Scientist: What surface does this nanobody cover? The target is a Bacteroidota protein annotated as polyketide cyclase / dehydrase and lipid transport, possibly just one domain.

Target: MTKFESEIKKALYSQEKIFSFISNFNNFKDLIPQDKIKDWQSTEDTCRFKVDGIGEAGLKIVDKEPVKTVKYSTDGKVPFNFYLWVQLKQVAENDTRIKLTLKADLNAMMKMMVGKHVDKFLNMLGDAIASYDYDGHC

Starting nanobody: QLQLVESGGGLVQAGGSLRLSCTASGSAGRWGWFRQGPGKEREFVAYIIVSDGSPYYADSVKGRFTISRDNAKNTLYLQMNSLKSEDTAVYYCAATDAKDPRKEVWGKGTRVTVSS

Predicted starting complex, target first:
């Protein structure tokens, strides 16, 4: 599978607040810029949406390593199958590092067509998670 | 079996226009154009998502190139305007199979030369 990684993001919140938030797809509606992700629909553990350059996709939560990692997989009709990890490492009381990893079933042509879009998606999502006001949403 | 046939390459002066065509014998999932300039690696130019017609472009060609499709003729077009010398390349039509996106198909390429 083809591997993509986001830049490491910095969030001034505990890993527990972030982990709890990203473990429910209904919370993502308030997190993600609506001009970048369209047609968002979700339940607690599933979602569907459209991403520029990639197309329509769906995700489901498939594994959790408490406060450290949430793993997602593609769900339903998708242009290609992938896994997504959101990985958290708290380095101080309210200082958490965030990295997103995506592994996709892509051939060379598809990688050239969608690769930059996947990179943009991962970094946009990482920035959104890192910059979200978790205190204001409580 | 999906097959792709390109046409429309040629010599054109800088600032000029050219339209490339690519006819398909089957159904594509993603369908687009790539190019390889002299001494360069092959690079993405533009593609569409066939199911909804959404177009996507490399930053180097945005605003100058337009990708479009004629469904009745099963033909993909690349309208290239405001051509620059750096657009000189062999242009390849390429697609993923509609049912199996792991299967890729390439045309043989058509040469575009932009002279100053």

Colleague: It covers a helical patch of target methionines, M109, M112 and M113 along with M110, bordered by the stretch around G53 and a loop carrying N107. Numbering is sequential along each chain, without an antibody scheme. All structures and binding changes here come from computational prediction, not measurement.

Scientist: What do the nanobody edits W31M and K103S do?

Colleague: Predicted affinity increases. In CDR1, M31 grazes target M113, where tryptophan has no stable contact. In CDR3, S103 turns a glancing contact with target N107 into a backbone hydrogen bond. Binder F44 and D59 also gain contacts. Either edit could be responsible, and this mutant becomes the working design.

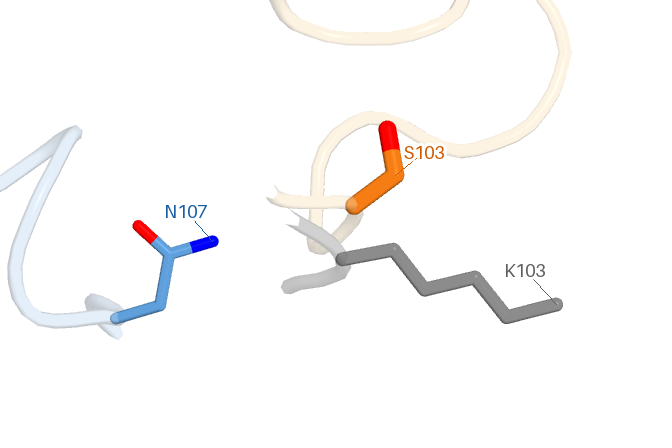
K103S beside target N107, with the old side chain gray, the new one orange and target residues blue. Dashes in these pictures mark polar contacts in a single prediction; only those that persist from model to model count as bonds in the text.

Scientist: And adding I49M and Y56F, around CDR2?

Colleague: Predicted affinity decreases sharply, and the mutant cannot be placed reliably. Phenylalanine lacks the hydroxyl Y56 offers target D52, while methionine might crowd target G53 to G55, which I49 only brushes.

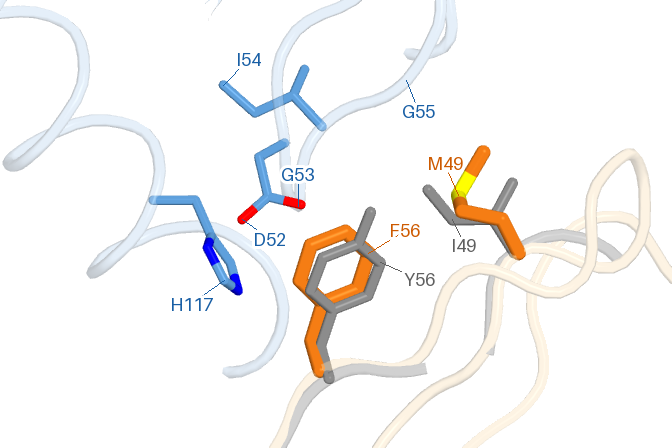
Y56F and I49M overlaid on the earlier pose, near target D52 to G55 and H117.

Scientist: What about G32N, Y56V and R102I?

Colleague: They are predicted to be strongly deleterious, with no dependable pose. Valine probably cannot replace Y56's packing against target G53 and H117, and isoleucine cannot form R102's salt bridge to target D105. Asparagine adds bulk near target M113.

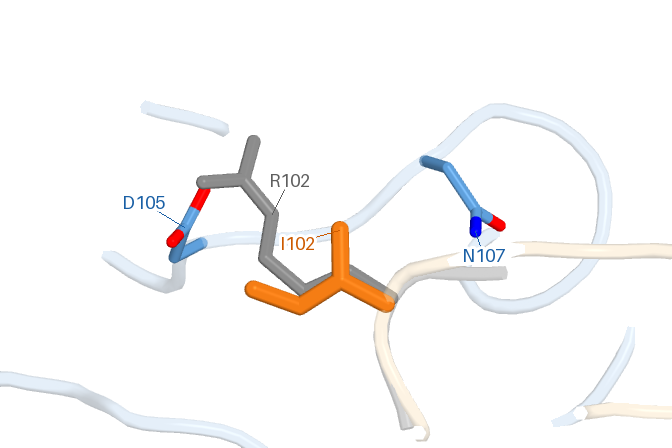
R102I overlaid on the earlier pose, beside target D105 and N107.

Scientist: How do R30E, A95F and P101I fare?

Colleague: Predicted affinity falls steeply, leaving the placement uncertain. R30 hydrogen-bonds to the target backbone at G53 and I54, and glutamate cannot donate such bonds. The other edits enlarge residues lying close to target M109 and P79.

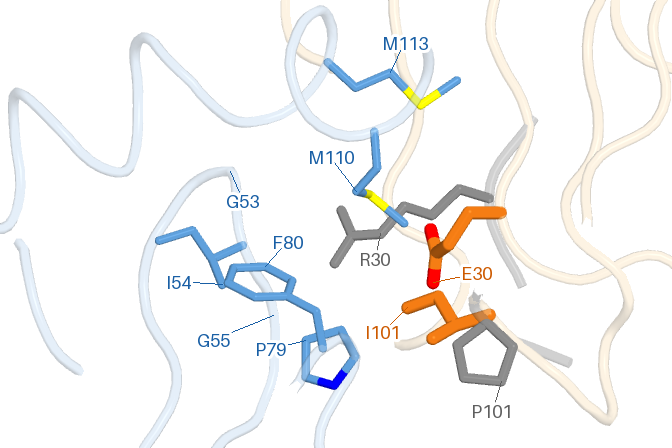
R30E and P101I overlaid on the earlier pose, near target G53, I54 and P79.

Scientist: I49V with D52G?

Colleague: A large decrease in affinity is predicted, without a trustworthy pose. Glycine removes the charge that pairs binder D52 with target K50, and valine shortens a side chain skimming target G53 to G55.

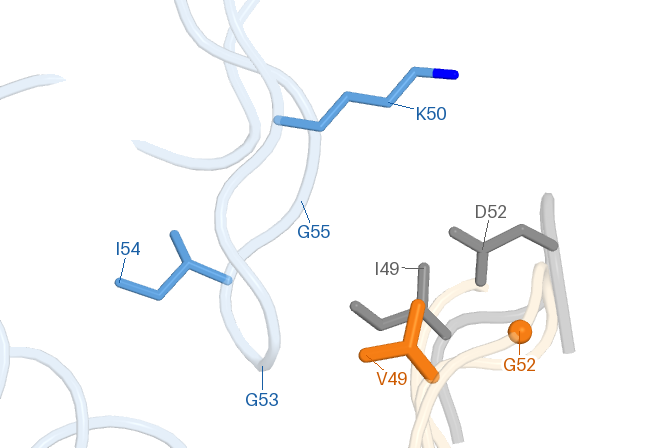
I49V and D52G with target K50 and G53 to G55.

Scientist: What about T96I and E104S in CDR3?

Colleague: They are predicted to be beneficial. Threonine rests against target M109 alone, whereas isoleucine also reaches M110 and M113, plausibly a better match for that oily surface. S104 keeps the packing on M109 and hydrogen-bonds to target N107. Both join the working design.

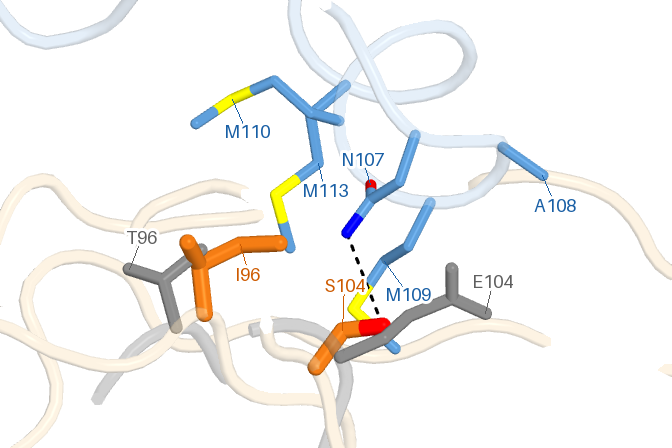
T96I and E104S with target N107, M109, M110 and M113.

Scientist: Then D52S, R102A and S104D?

Colleague: Predicted affinity drops sharply, and no convincing pose emerges. The charges that pair with target K50 and D105 both disappear, which may explain it, though S104's bond to target N107 is also at stake.

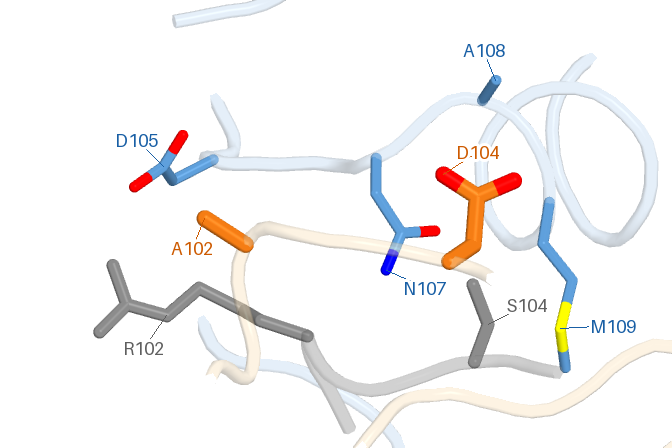
S104D and R102A with target D105, N107 and M109.

Scientist: A95L and R102K?

Colleague: This mutant is predicted to be strongly deleterious, its pose unresolved. Leucine may not fit where alanine grazes target M109. Lysine keeps the positive charge but might not meet target D105 as arginine does.

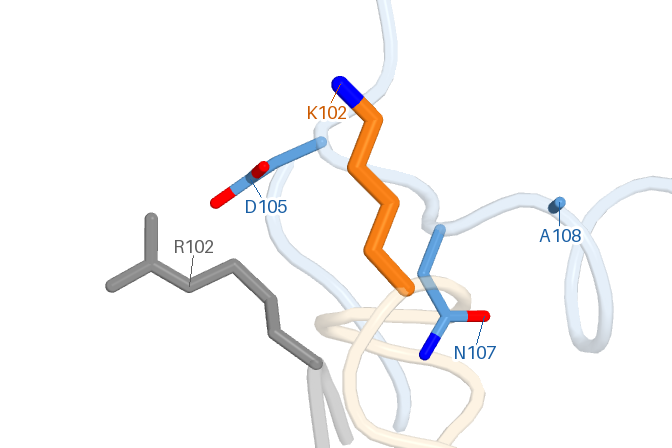
R102K overlaid on the earlier pose, near target D105 and N107.

Scientist: What happens with R30F and S104W?

Colleague: Predicted affinity decreases greatly. F30 still touches target M113 but loses M110 and the backbone bonds to G53 and I54. W104 spreads over three target methionines, yet binder R102 loses its bond to target N107. The extra packing apparently cannot compensate.

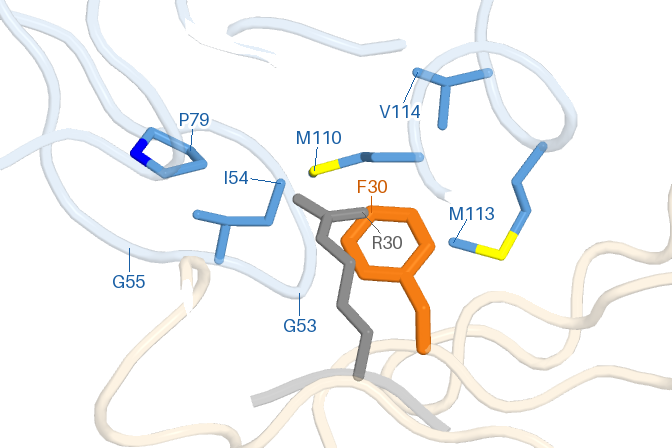
R30F with target G53, I54, M110 and M113.

Scientist: And S103K with S104D?

Colleague: Predicted affinity is much lower. K103 loses the light touch on target N107, and D104 trades a hydrogen bond with N107 for one with target M109's backbone. Farther away, binder R30, Y47 and D52 each lose a contact, suggesting a shifted fit.

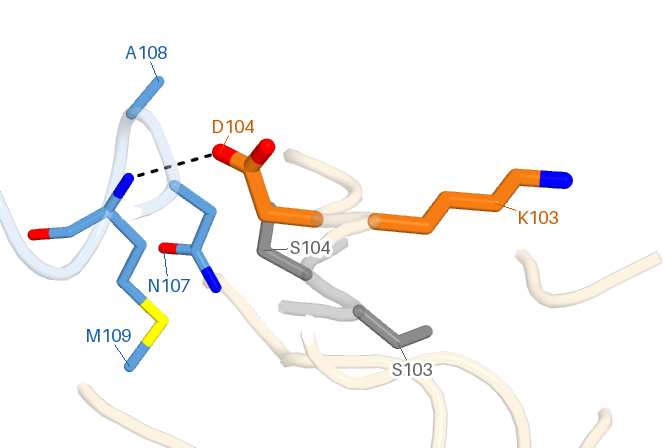
S104D and S103K beside target N107 to M109.

Scientist: What about Y47N and A94V, flanking the loops?

Colleague: They are predicted to be highly deleterious, with no reliable placement. Y47 lies against target M113 and hydrogen-bonds to G53 and H117, a span asparagine probably cannot cover. Valine may also crowd target M109, which A94 already touches.

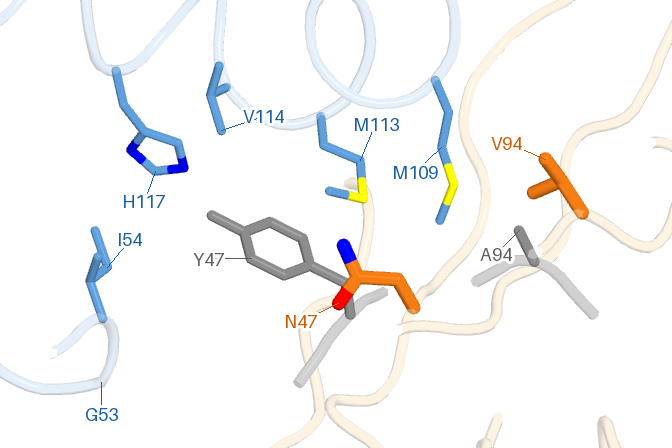
Y47N and A94V with target G53, M109, M113 and H117.

Scientist: I96L and P101Y?

Colleague: Predicted affinity decreases. Leucine meets the same three methionines, while Y101 keeps proline's contact with target P79, adds F80 and bonds to the N81 backbone. These contacts don't explain the loss.

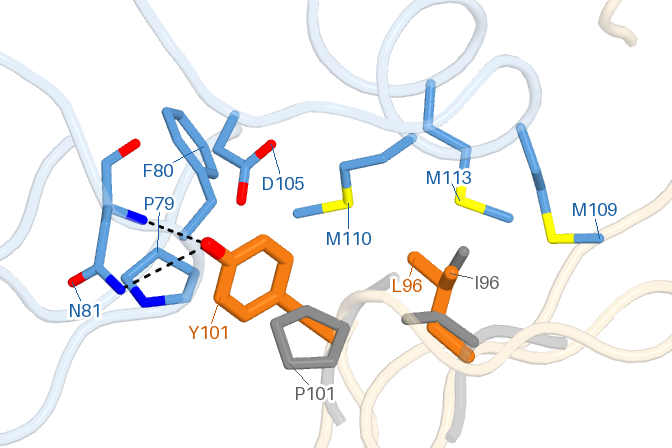
P101Y and I96L with target P79 to N81, M109, M110 and M113.

Scientist: How about D52A, I96V and P101L?

Colleague: A large loss of affinity is predicted. V96 retains the methionine contacts and L101 adds target F80, but the salt bridge to target K50 vanishes, as does binder R102's bond to target N107. Those polar losses may dominate.

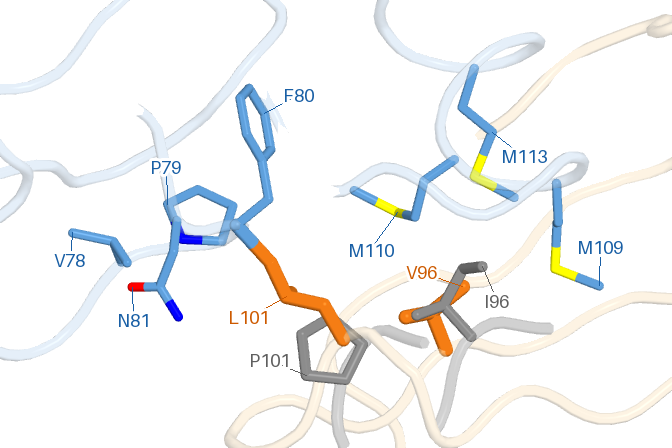
P101L and I96V with target P79, F80, M109, M110 and M113.

Scientist: S54D with P101Q?

Colleague: The pair is predicted to be deleterious. D54 gains a salt bridge to target K50, and Q101 adds bonds to target F80 and N107. However, binder R30, Y47 and Y56 each lose a hydrogen bond, perhaps outweighing the gains.

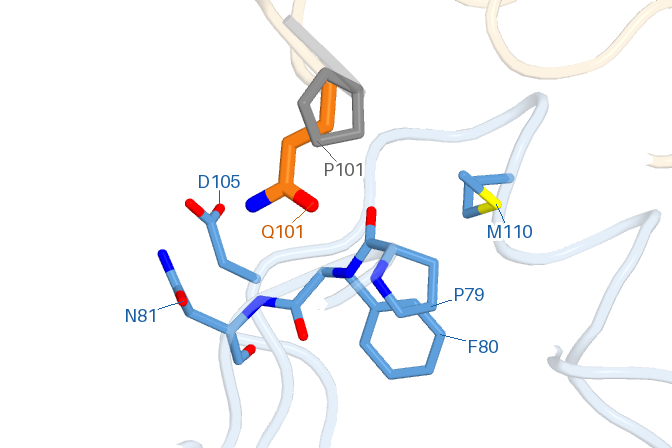
P101Q near target P79, F80 and N81.

Scientist: What do A28T, S103K and S104E do?

Colleague: Predicted affinity goes down. Position 28 still has no stable contact, and 103 still only brushes target N107. E104 bonds to target M109's backbone instead of N107, possibly a poorer exchange.

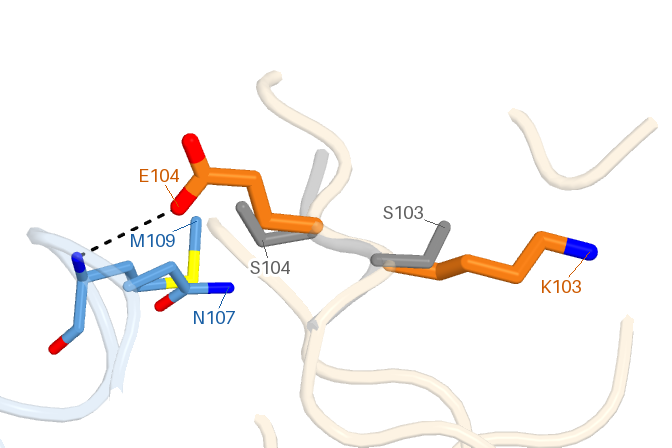
S104E and S103K beside target N107 and M109.

Scientist: R102Q and S104D?

Colleague: They lower predicted affinity. Q102 keeps its backbone bond to target N107 but gives up both packing and charge pairing with target D105. D104 loses serine's bond to N107. Either loss could matter.

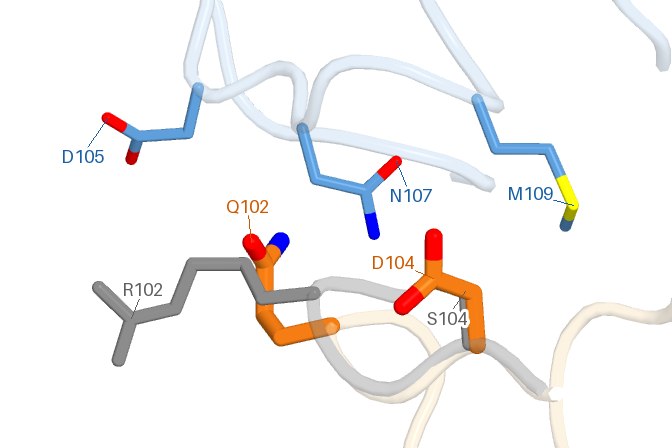
R102Q and S104D with target D105, N107 and M109.

Scientist: And R30Y, D100N and R102P?

Colleague: Predicted affinity increases. Y30 keeps a bond to target I54's backbone, which phenylalanine lacks, and nestles against I54, P79, M110 and V114. P102 forgoes the salt bridge but lies along target D105 to N107, retaining the backbone bond. Position 100 has no stable contact either way. No edit can be credited alone, and all three enter the working design.

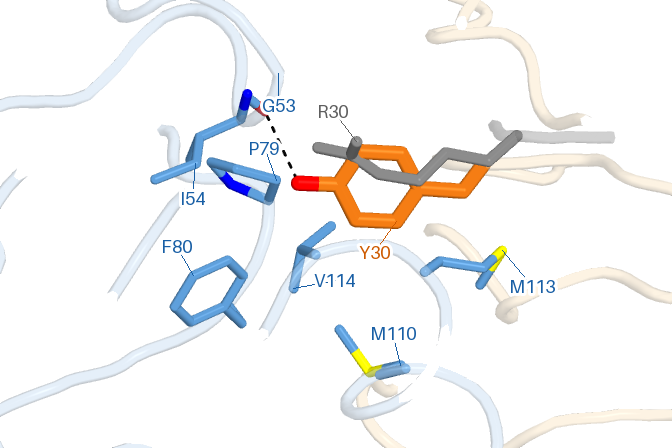
R30Y with target I54, P79, M110 and V114.

Scientist: Which design comes out best overall?

Colleague: That one, carrying R30Y, W31M, T96I, D100N, R102P, K103S and E104S. Its predicted affinity is far above the starting nanobody's, and its interface is modelled with confidence.

Final nanobody: QLQLVESGGGLVQAGGSLRLSCTASGSAGYMGWFRQGPGKEREFVAYIIVSDGSPYYADSVKGRFTISRDNAKNTLYLQMNSLKSEDTAVYYCAAIDAKNPPSSVWGKGTRVTVSS

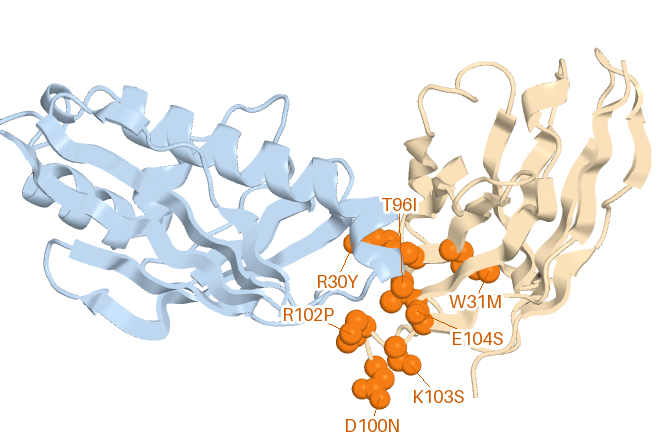
The final complex, with the target pale blue, the binder pale orange and changed side chains as orange spheres.

Scientist: So what does this target want from a binder?

Colleague: The predictions favor hydrophobic cover for the target methionines, from binder F34, F44, I96 and W106. Around that, they favor binder tyrosines at 30, 47 and 56, which combine packing with hydrogen bonds to the target's G53 and I54 backbone, and aspartate at 52 facing target K50. Beside target N107, they prefer proline at 102 and serines at 103 and 104.

They disfavor bulk at binder 94 and 95, acids or tryptophan at 104, replacing P101, and gaining contacts at the expense of existing hydrogen bonds. Because every mutant combines edits, each of these preferences remains an inference.